# Reading a Nanobody Interface Through Successive Substitutions

The target is a DUF4402 domain-containing protein from a Gemmatimonadaceae bacterium, possibly shown as only one of its domains. The binder is a nanobody. Both chains are numbered sequentially.

Target sequence: MTLTRVARFTAIAALALALPFAVQAESNITTGGGANITATARVNFSVVIPKFVFLQVGTGTLLTANATIDTITFSLPAASVGNSIAAAATAGSGNLGNGGVTVRVIGNNGNMTLGATAGANLISGTDTIPWTQVTTAITGGATHPTINGANATFVAVNKVVNINGTWVYGYLNTVTPASGTYIGQVLYTATTP

Starting nanobody sequence: QVQLVESGGGLVQPGGSLRLSCAASGFTFSRYIMNWYRQVPGQGLEWVTSILTNGNTLYADSVKGRFTVSRDNPKSTVSLQMNSLKPEDTGVYYCMAQLFTPDSKKHWGQGTQVTVSS

Structure prediction before any mutation:
């Protein structure tokens, strides 16, 4: 006799013993003289959906990791430095060229935030350019966060965020820095609750 | 007073072409990024293309290879050549001007209707 038969003996005797749940397939048989007779059986379904967050800024593959870090380069002619005319990035800058990057923010667990963190400045030796010289003029459906500042917020619809946007970076050119190649990196961080 | 006026919209069959124009006044045109957006029925406002102050261009994936944006700084105009038009290109097309500055006021035109229908 299987453990199931022992459990039946116990159930008949008790009283109401607290028994562990067992997984069983359901079947029923119905007999009778009525016009229609029916039998029913139930099947449980369970679909497990994981929480996820996906962020793409620049080169990437939708919902897949990509290790490419795009570069945005501003190459000013000497005669233009500090003239307060905003400069576009070079043709090879960003996955879209001309300082343009693809932005995707996707998650399935409510409202999302996007932050941007970097060093205090762009740096060439001891010389600096403030991050306020780097601007995002075109947001193409995705708000850009403040570098080292306030996050952008993306409001979910039915707990899903699915943002496909474009950023185009510019250089304001309102300062006359010392000669050099000024380097910085921005880390974007998307957060789902 | 800043003014942007779009023109050139209309009804066209699928596979056809249209050329939109946006005439600008009241600001130093050559210093502005010029943009095209569209309002597609049943959807929000969608970025289409931008032309930067140096003439460099960016395109949404949905229009790349079919649309060409250009600017004529002496005439203060931006144009959008739309080829191989599809029904999903139907919408109101808006011209928008902005500077690279973080707080730049965006100046919008009133829009021109494009309808792609057989």
């Amino acid at each position: 006799m299987t453990l199931t038969r022992v459990a039946r003996f116990t159930a008949i005797a008790a009283l109401a013993l607290a028994l562990p749940f067992a997984v069983q397939a359901e079947s029923n048989i119905t007999t009778g003289g009525g016009a229609n007779i029916t039998a029913t059986a139930r099947v449980n379904f369970s679909v497990v959906i994981p929480k996820f967050v996906f962020l793409q800024v620049g080169t990437g593959t939708l919902l897949t990791a990509n290790a490419t870090i795009d570069t945005i380069t501003f190459s000013l002619p000497a005669a233009s430095v500090g003239n307060s005319i905003a400069a576009a990035a070079t043709a090879g800058s960003g996955n879209l060229g001309n300082g343009g990057v693809t932005v995707r923010v996707i998650g399935n667990n409510g409202n999302m935030t996007l932050g941007a963190t970097a060093g205090a400045n762009l740096i060439s030796g001891t010389d600096t350019i403030p991050w306020t010289q780097v601007t995002t003029a075109i947001t193409g459906g995705a708000t850009h966060p403040t570098i080292n500042g306030a996050n952008a917020t993306f409001v979910a619809v039915n707990k899903v965020v699915n943002i496909n946007g474009t950023w185009v970076y510019g250089y304001l050119n309102t300062v006359t820095p010392a000669s050099g190649t000024y380097i910085g990196q921005v880390l974007y961080t998307a957060t789902t609750p | 007073q800043v003014q942007l006026v779009e023109s050139g919209g209309g009804l066209v069959q699928p596979g056809g072409s249209l050329r939109l124009s946006c005439a600008a006044s009241g600001f130093t045109f050559s210093r502005y990024i010029m943009n095209w957006y569209r309002q597609v029925p049943g959807q929000g406002l969608e970025w289409v293309t931008s032309i930067l102050t140096n003439g460099n261009t960016l395109y949404a994936d949905s229009v790349k290879g079919r649309f060409t944006v250009s600017r004529d700084n002496p005439k203060s105009t931006v144009s959008l050549q739309m080829n191989s038009l599809k029904p999903e290109d139907t919408g109101v097309y808006y011209c928008m001007a902005q500077l690279f500055t973080p707080d730049s006021k965006k100046h919008w035109g009133q829009g021109t209707q494009v309808t792609v229908s057989s």

The site combines strand residues, including the target's T135 to T139 and T166 to G170, with loop residues such as A86, A88, L96 and N98. Much of it is small or nonpolar, with threonines and exposed backbone offering hydrogen bonds.

In the starting model, the binder's F100, in CDR3, lay against the target's A86, A137, Y169 and G170, while its backbone hydrogen-bonded to T135. In CDR2, L52 and L58 covered V168, and N56 and the backbone of T57 hydrogen-bonded to N98. R31 in CDR1 and Q98 in CDR3 used their side chains to reach the backbone of the target's S84 and A137.

Every structure, contact and ranking below was computed; none was measured. Each round altered the parent, the best-ranked design so far, and a new design became the parent only if it ranked higher.

## 1. L52N and Q98L

This round placed L52N in CDR2 and Q98L in CDR3. The double variant ranked lower, and the parent stayed. The parent's L52 had rested on the target's V168, and its Q98 side chain had hydrogen-bonded to the backbone of A137. The variant had no reliable modelled placement, so its contacts cannot be compared. One inference is that polarity was swapped the wrong way at both positions.

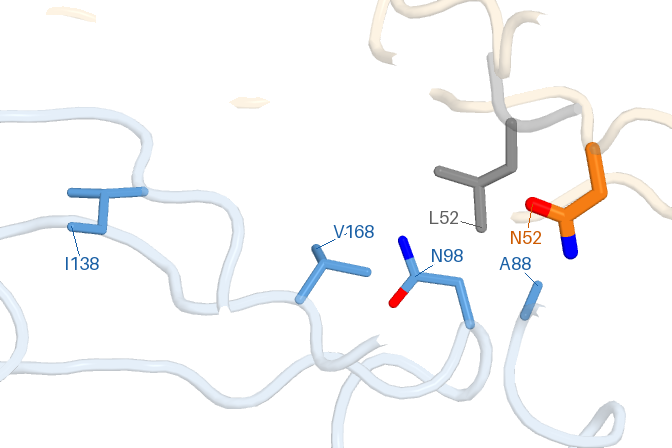
L52N, with the target's A88, N98, I138 and V168. These views use one predicted model apiece and draw its polar contacts as dashes; a bond that most other predictions lack is treated as absent in the text.

## 2. T57S and L58W

Two neighbouring CDR2 residues changed together, and the result ranked lower than the unchanged parent. T57 had offered a backbone hydrogen bond to the target's N98, and L58 had covered L96 and V168. Neither contact could be traced in the variant, whose predicted pose was unreliable. Tryptophan's bulk may have been hard to fit where leucine had sat, though the paired serine leaves this unproven.

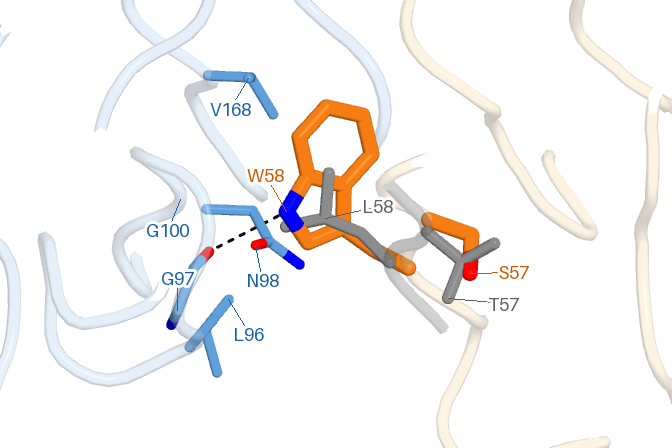
L58W and T57S, with the target's L96, G97, N98, G100 and V168.

## 3. R31V, N35D and N56G

Two CDR1 substitutions joined one in CDR2. The triple variant ranked far higher and became the parent. On paper it gave up contacts: R31's hydrogen bond to the backbone of the target's S84 and N56's to N98 both vanished. V31 now lightly touched I85, G56 only grazed N98, and D35 sat near T139 rather than I138. The framework residue W47 also gained contact with T139. Valine's nonpolar side chain may suit I85 better than a charged one, but the three effects cannot be separated.

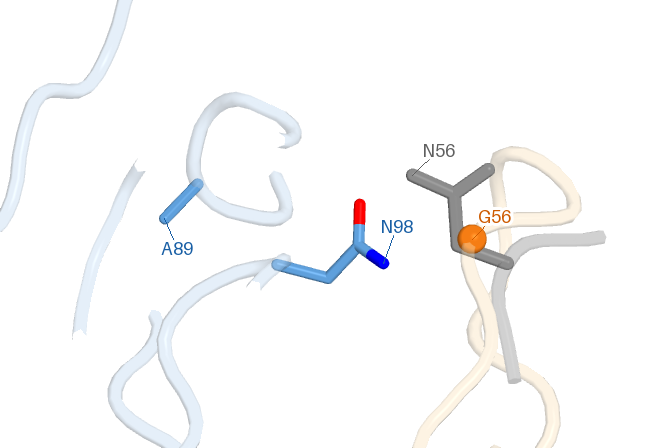
N56G, with the target's A89 and N98.

## 4. L52V and T101L

Here L52V trimmed a CDR2 side chain while T101L enlarged one in CDR3. The pair ranked higher and became the parent. V52 kept contact with the target's A88 but lost L52's contacts with N98 and V168. L101 still touched T135 and L172 lightly, and now T136 and A137 too. The added nonpolar surface at 101 may have outweighed the loss at 52, although the substitutions were not tested apart.

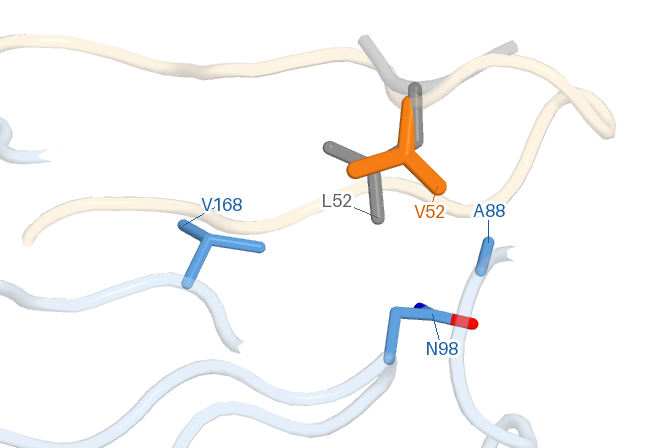
L52V, with the target's A88, N98 and V168.

## 5. I33L, L99K and L101R

One CDR1 and two CDR3 substitutions left the ranking essentially level, so the parent was retained. L33 rested more firmly on the target's A137 and also reached V168. K99 kept the slight contact with A137 that L99 had made. R101 exchanged L101's light touches for a backbone-to-backbone hydrogen bond with T136, and Q98 gained contact with A137. Gains and losses may have cancelled, so the positions cannot be judged singly.

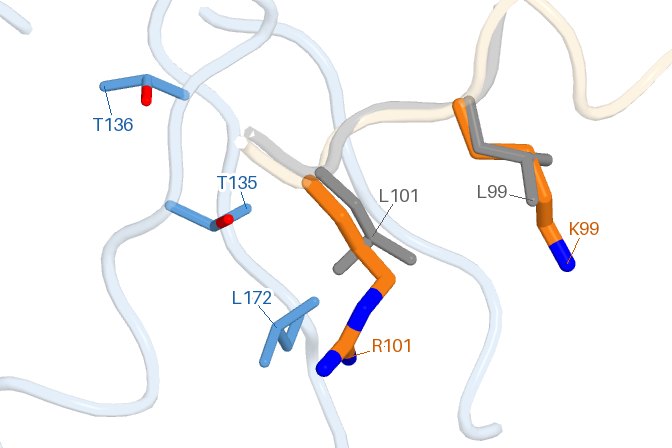
L101R and L99K, with the target's T135, T136 and L172.

## 6. D35N, V52L and L101T

All three substitutions restored residues from the starting design. The variant ranked far lower, and the parent stayed. L52 regained the target's N98 and V168 alongside A88, so contacts in CDR2 actually increased. N35 touched T139 much as D35 had, while T101 lost T136 and A137. These modest differences do not explain so large a drop; the lost negative charge at 35 may have contributed.

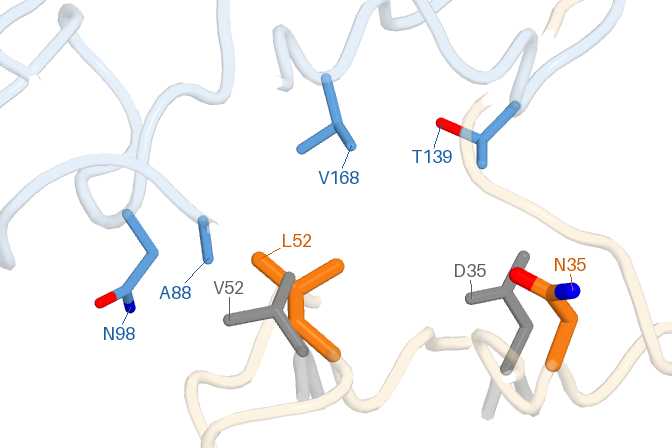
V52L and D35N, with the target's A88, N98, T139 and V168.

## 7. T57Q and F100Y

T57Q lengthened a polar CDR2 side chain, and F100Y added a hydroxyl to the central aromatic ring of CDR3. Together they ranked higher and became the parent. Q57 kept the backbone hydrogen bond to the target's N98. Y100 stayed against A86, A88, Y169 and G170 and kept its backbone bond to T135, losing only V168. Tyrosine may help by remaining aromatic while adding polarity, but Q57 shares any credit.

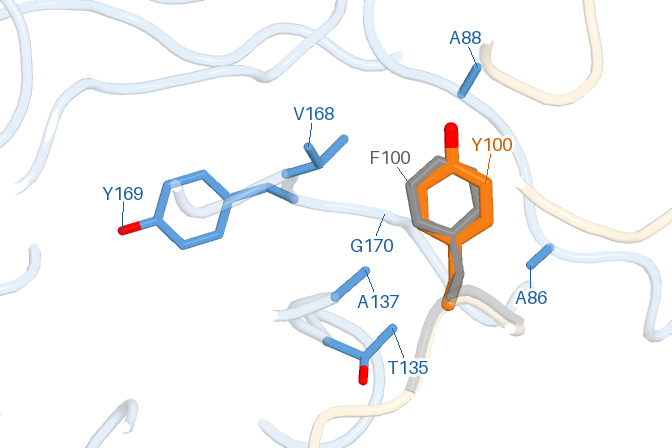
F100Y, with the target's A86, A88, T135, A137, V168, Y169 and G170.

## 8. S50K and L101F

With a lysine in CDR2 and a phenylalanine in CDR3, the variant ranked far lower than the parent, which was kept. S50 had lightly touched the target's T139, and L101 had brushed T135, T136, A137 and L172. The model could not place the variant dependably. Both new side chains are much larger, and crowding is a reasonable inference, with no way to tell which mattered more.

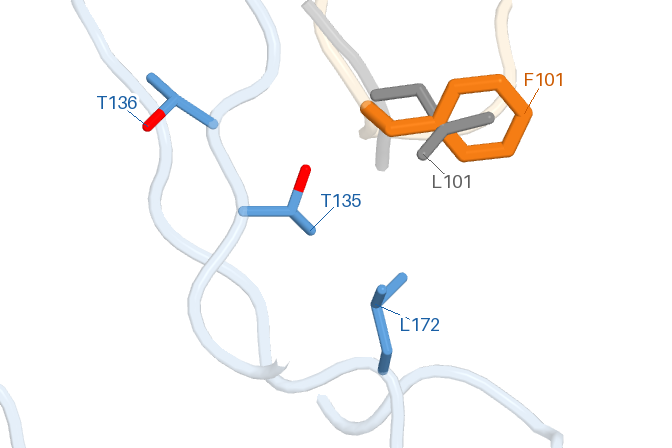
L101F laid onto the earlier design's pose, with the target's T135, T136 and L172.

## 9. L58H and P102S

Each substitution replaced a nonpolar residue with a polar one, L58H in CDR2 and P102S in CDR3. The ranking fell far below the parent's, and the parent stayed. L58 had covered the target's L96 and G100, and P102 had rested on I138. No trustworthy pose emerged for the variant. Loss of nonpolar character facing L96 and I138 may be the cause.

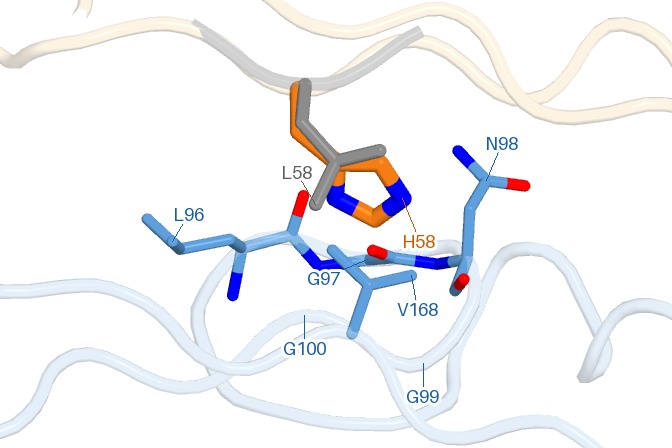
L58H laid onto the earlier design's pose, with the target's L96, G97, N98, G99, G100 and V168.

## 10. I33F, Y100F and L101D

This combination ranked far lower, leaving the parent in place, even though some contacts grew. F33 settled on the target's A137 and V168, and F100 recovered V168 while keeping its other contacts, including the backbone bond to T135. D101, however, had no lasting contact where L101 had lightly touched four residues. That loss may have hurt, but the trio does not isolate it.

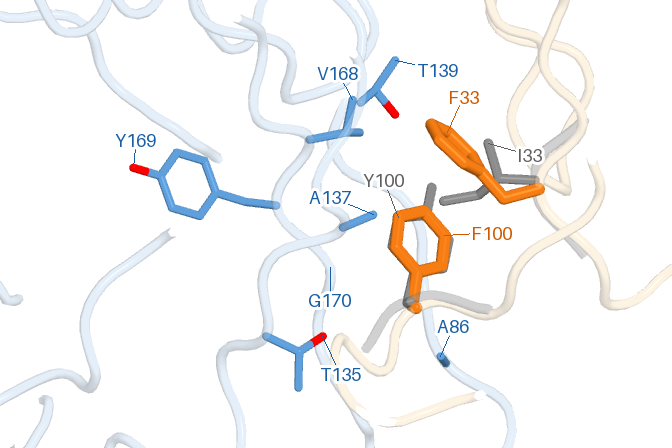
Y100F and I33F, with the target's A86, T135, A137, T139, V168, Y169 and G170.

## 11. N54F and P102E

N54F put an aromatic ring in CDR2, and P102E put a negative charge in CDR3. Far lower was the verdict, and the parent remained. N54 had only grazed the target's A88 and A89, whereas P102 had rested on I138. The variant's predicted placement was too uncertain to read. A charged side chain is a poor match for nonpolar I138, which may account for part of the fall.

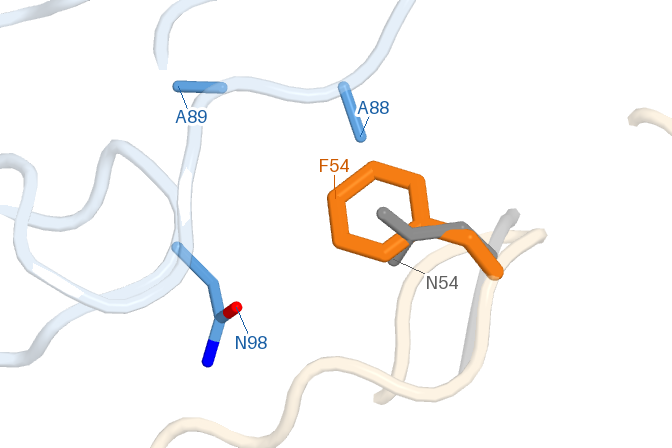
N54F laid onto the earlier design's pose, with the target's A88, A89 and N98.

## 12. Y59H and Q98W

Y59H in CDR2 and Q98W in CDR3 together ranked far lower, so the parent was unchanged. Y59 had made only slight contact with the target's L96. Q98 had done more, its side chain hydrogen-bonding to the backbone of I138 and to T139. The variant lacked a dependable pose. Tryptophan is bulkier and cannot replace glutamine's amide, a plausible but unisolated reason.

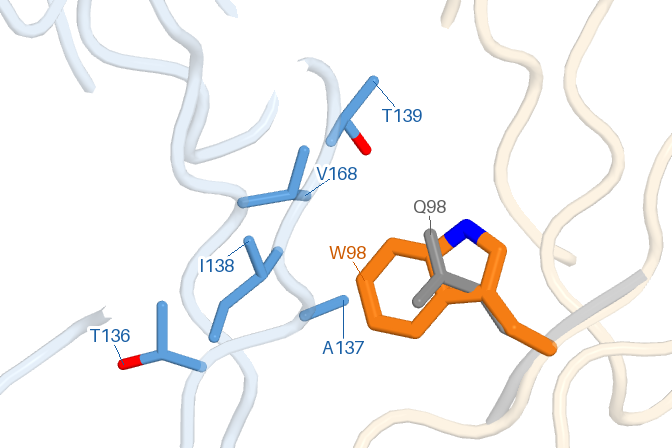
Q98W laid onto the earlier design's pose, with the target's T136, A137, I138, T139 and V168.

## 13. V31S and P102T

Both loops received a small polar residue, and the variant ranked lower than the parent, which stayed. S31 lost the light touch on the target's I85. T102 gave up I138 but gained two hydrogen bonds with the backbone of T136, one from its side chain and one from its own backbone. Lost nonpolar contact may have cost more than the new bonds returned.

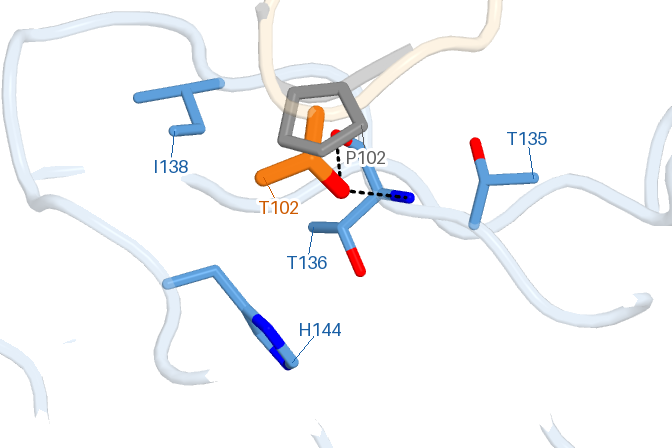
P102T, with the target's T135, T136, I138 and H144.

## 14. L99P, Y100F and P102F

Three CDR3 substitutions ranked far lower, and the parent was kept. P99 still grazed the target's A137. F100 gained A137 and V168 but lost the backbone hydrogen bond to T135. F102 moved from I138 to V134, T135 and T136, and W47 let go of T166. The larger ring at 102 may have disturbed the loop, though any of the three could have done so.

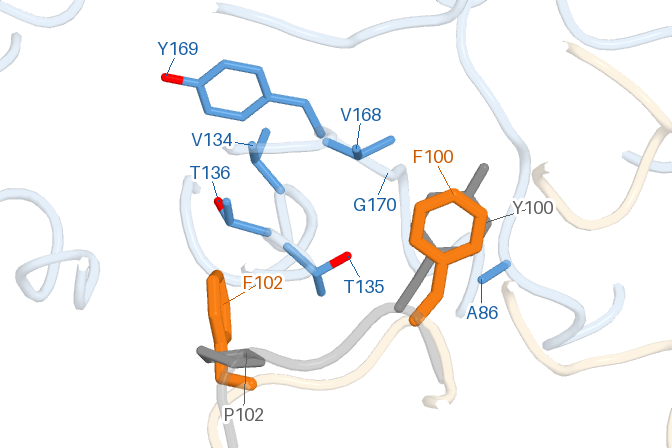
Y100F and P102F, with the target's A86, V134, T135, T136, V168, Y169 and G170.

## 15. Q98E and P102L

Q98E introduced a negative charge and P102L a larger nonpolar side chain, both in CDR3. The variant ranked far lower, and the parent stood. Q98 had hydrogen-bonded to T139 and the backbone of the target's I138, against which P102 also rested. With no reliable pose, the new contacts are unknown. Glutamate lacks glutamine's neutral amide, which may matter here.

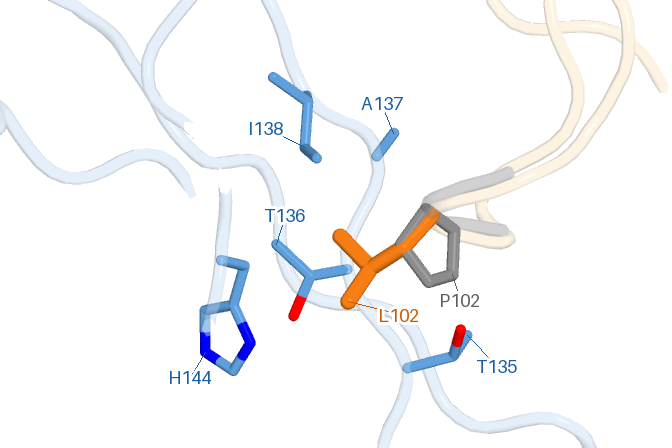
P102L laid onto the earlier design's pose, with the target's T135, T136, A137, I138 and H144.

## The final design

The parent from round 7 was never displaced. It carries R31V, N35D, L52V, N56G, T57Q, F100Y and T101L, and ranked far higher than the start.

Final nanobody sequence: QVQLVESGGGLVQPGGSLRLSCAASGFTFSVYIMDWYRQVPGQGLEWVTSIVTNGGQLYADSVKGRFTVSRDNPKSTVSLQMNSLKPEDTGVYYCMAQLYLPDSKKHWGQGTQVTVSS

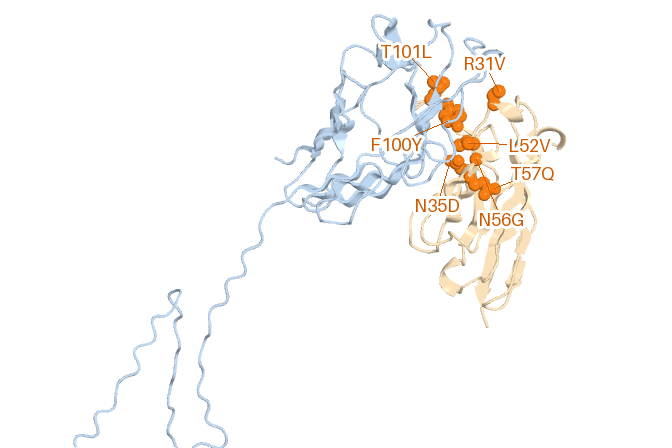
The whole final complex, with the target in pale blue, the binder in pale orange and the side chains that differ from the start as orange spheres.

## What this target wants from a binder

The predictions favor an aromatic residue at 100, against the target's A86, A88, Y169 and G170, with its backbone bonded to T135. Tyrosine is the better-supported choice, though phenylalanine was never compared alone. At 98 they favor glutamine, whose side chain reaches T139 and the backbone of I138; leucine, tryptophan and glutamate all appeared in lower-ranked variants. Proline at 102, resting on I138, outlasted five replacements, small, large and charged, each tested with a partner.

In CDR2, leucine at 58 suits L96 and G100, and both tryptophan and histidine accompanied losses. Valine at 52 and glutamine at 57 came with gains, the latter keeping the backbone bond to N98. Aspartate at 35, modelled in the final design as hydrogen-bonding to T139, and leucine at 101 are supported less directly. Arginine at 101 held level in its combination, while threonine, phenylalanine and aspartate did not.

What to avoid, on these predictions, is bulk or charge at tight positions and polar residues facing L96 or I138. Contact number alone is a poor guide: round 3 shed hydrogen bonds and rose, while round 6 added contacts in CDR2 and fell. Because every round combined substitutions, testing them singly would be the natural next step.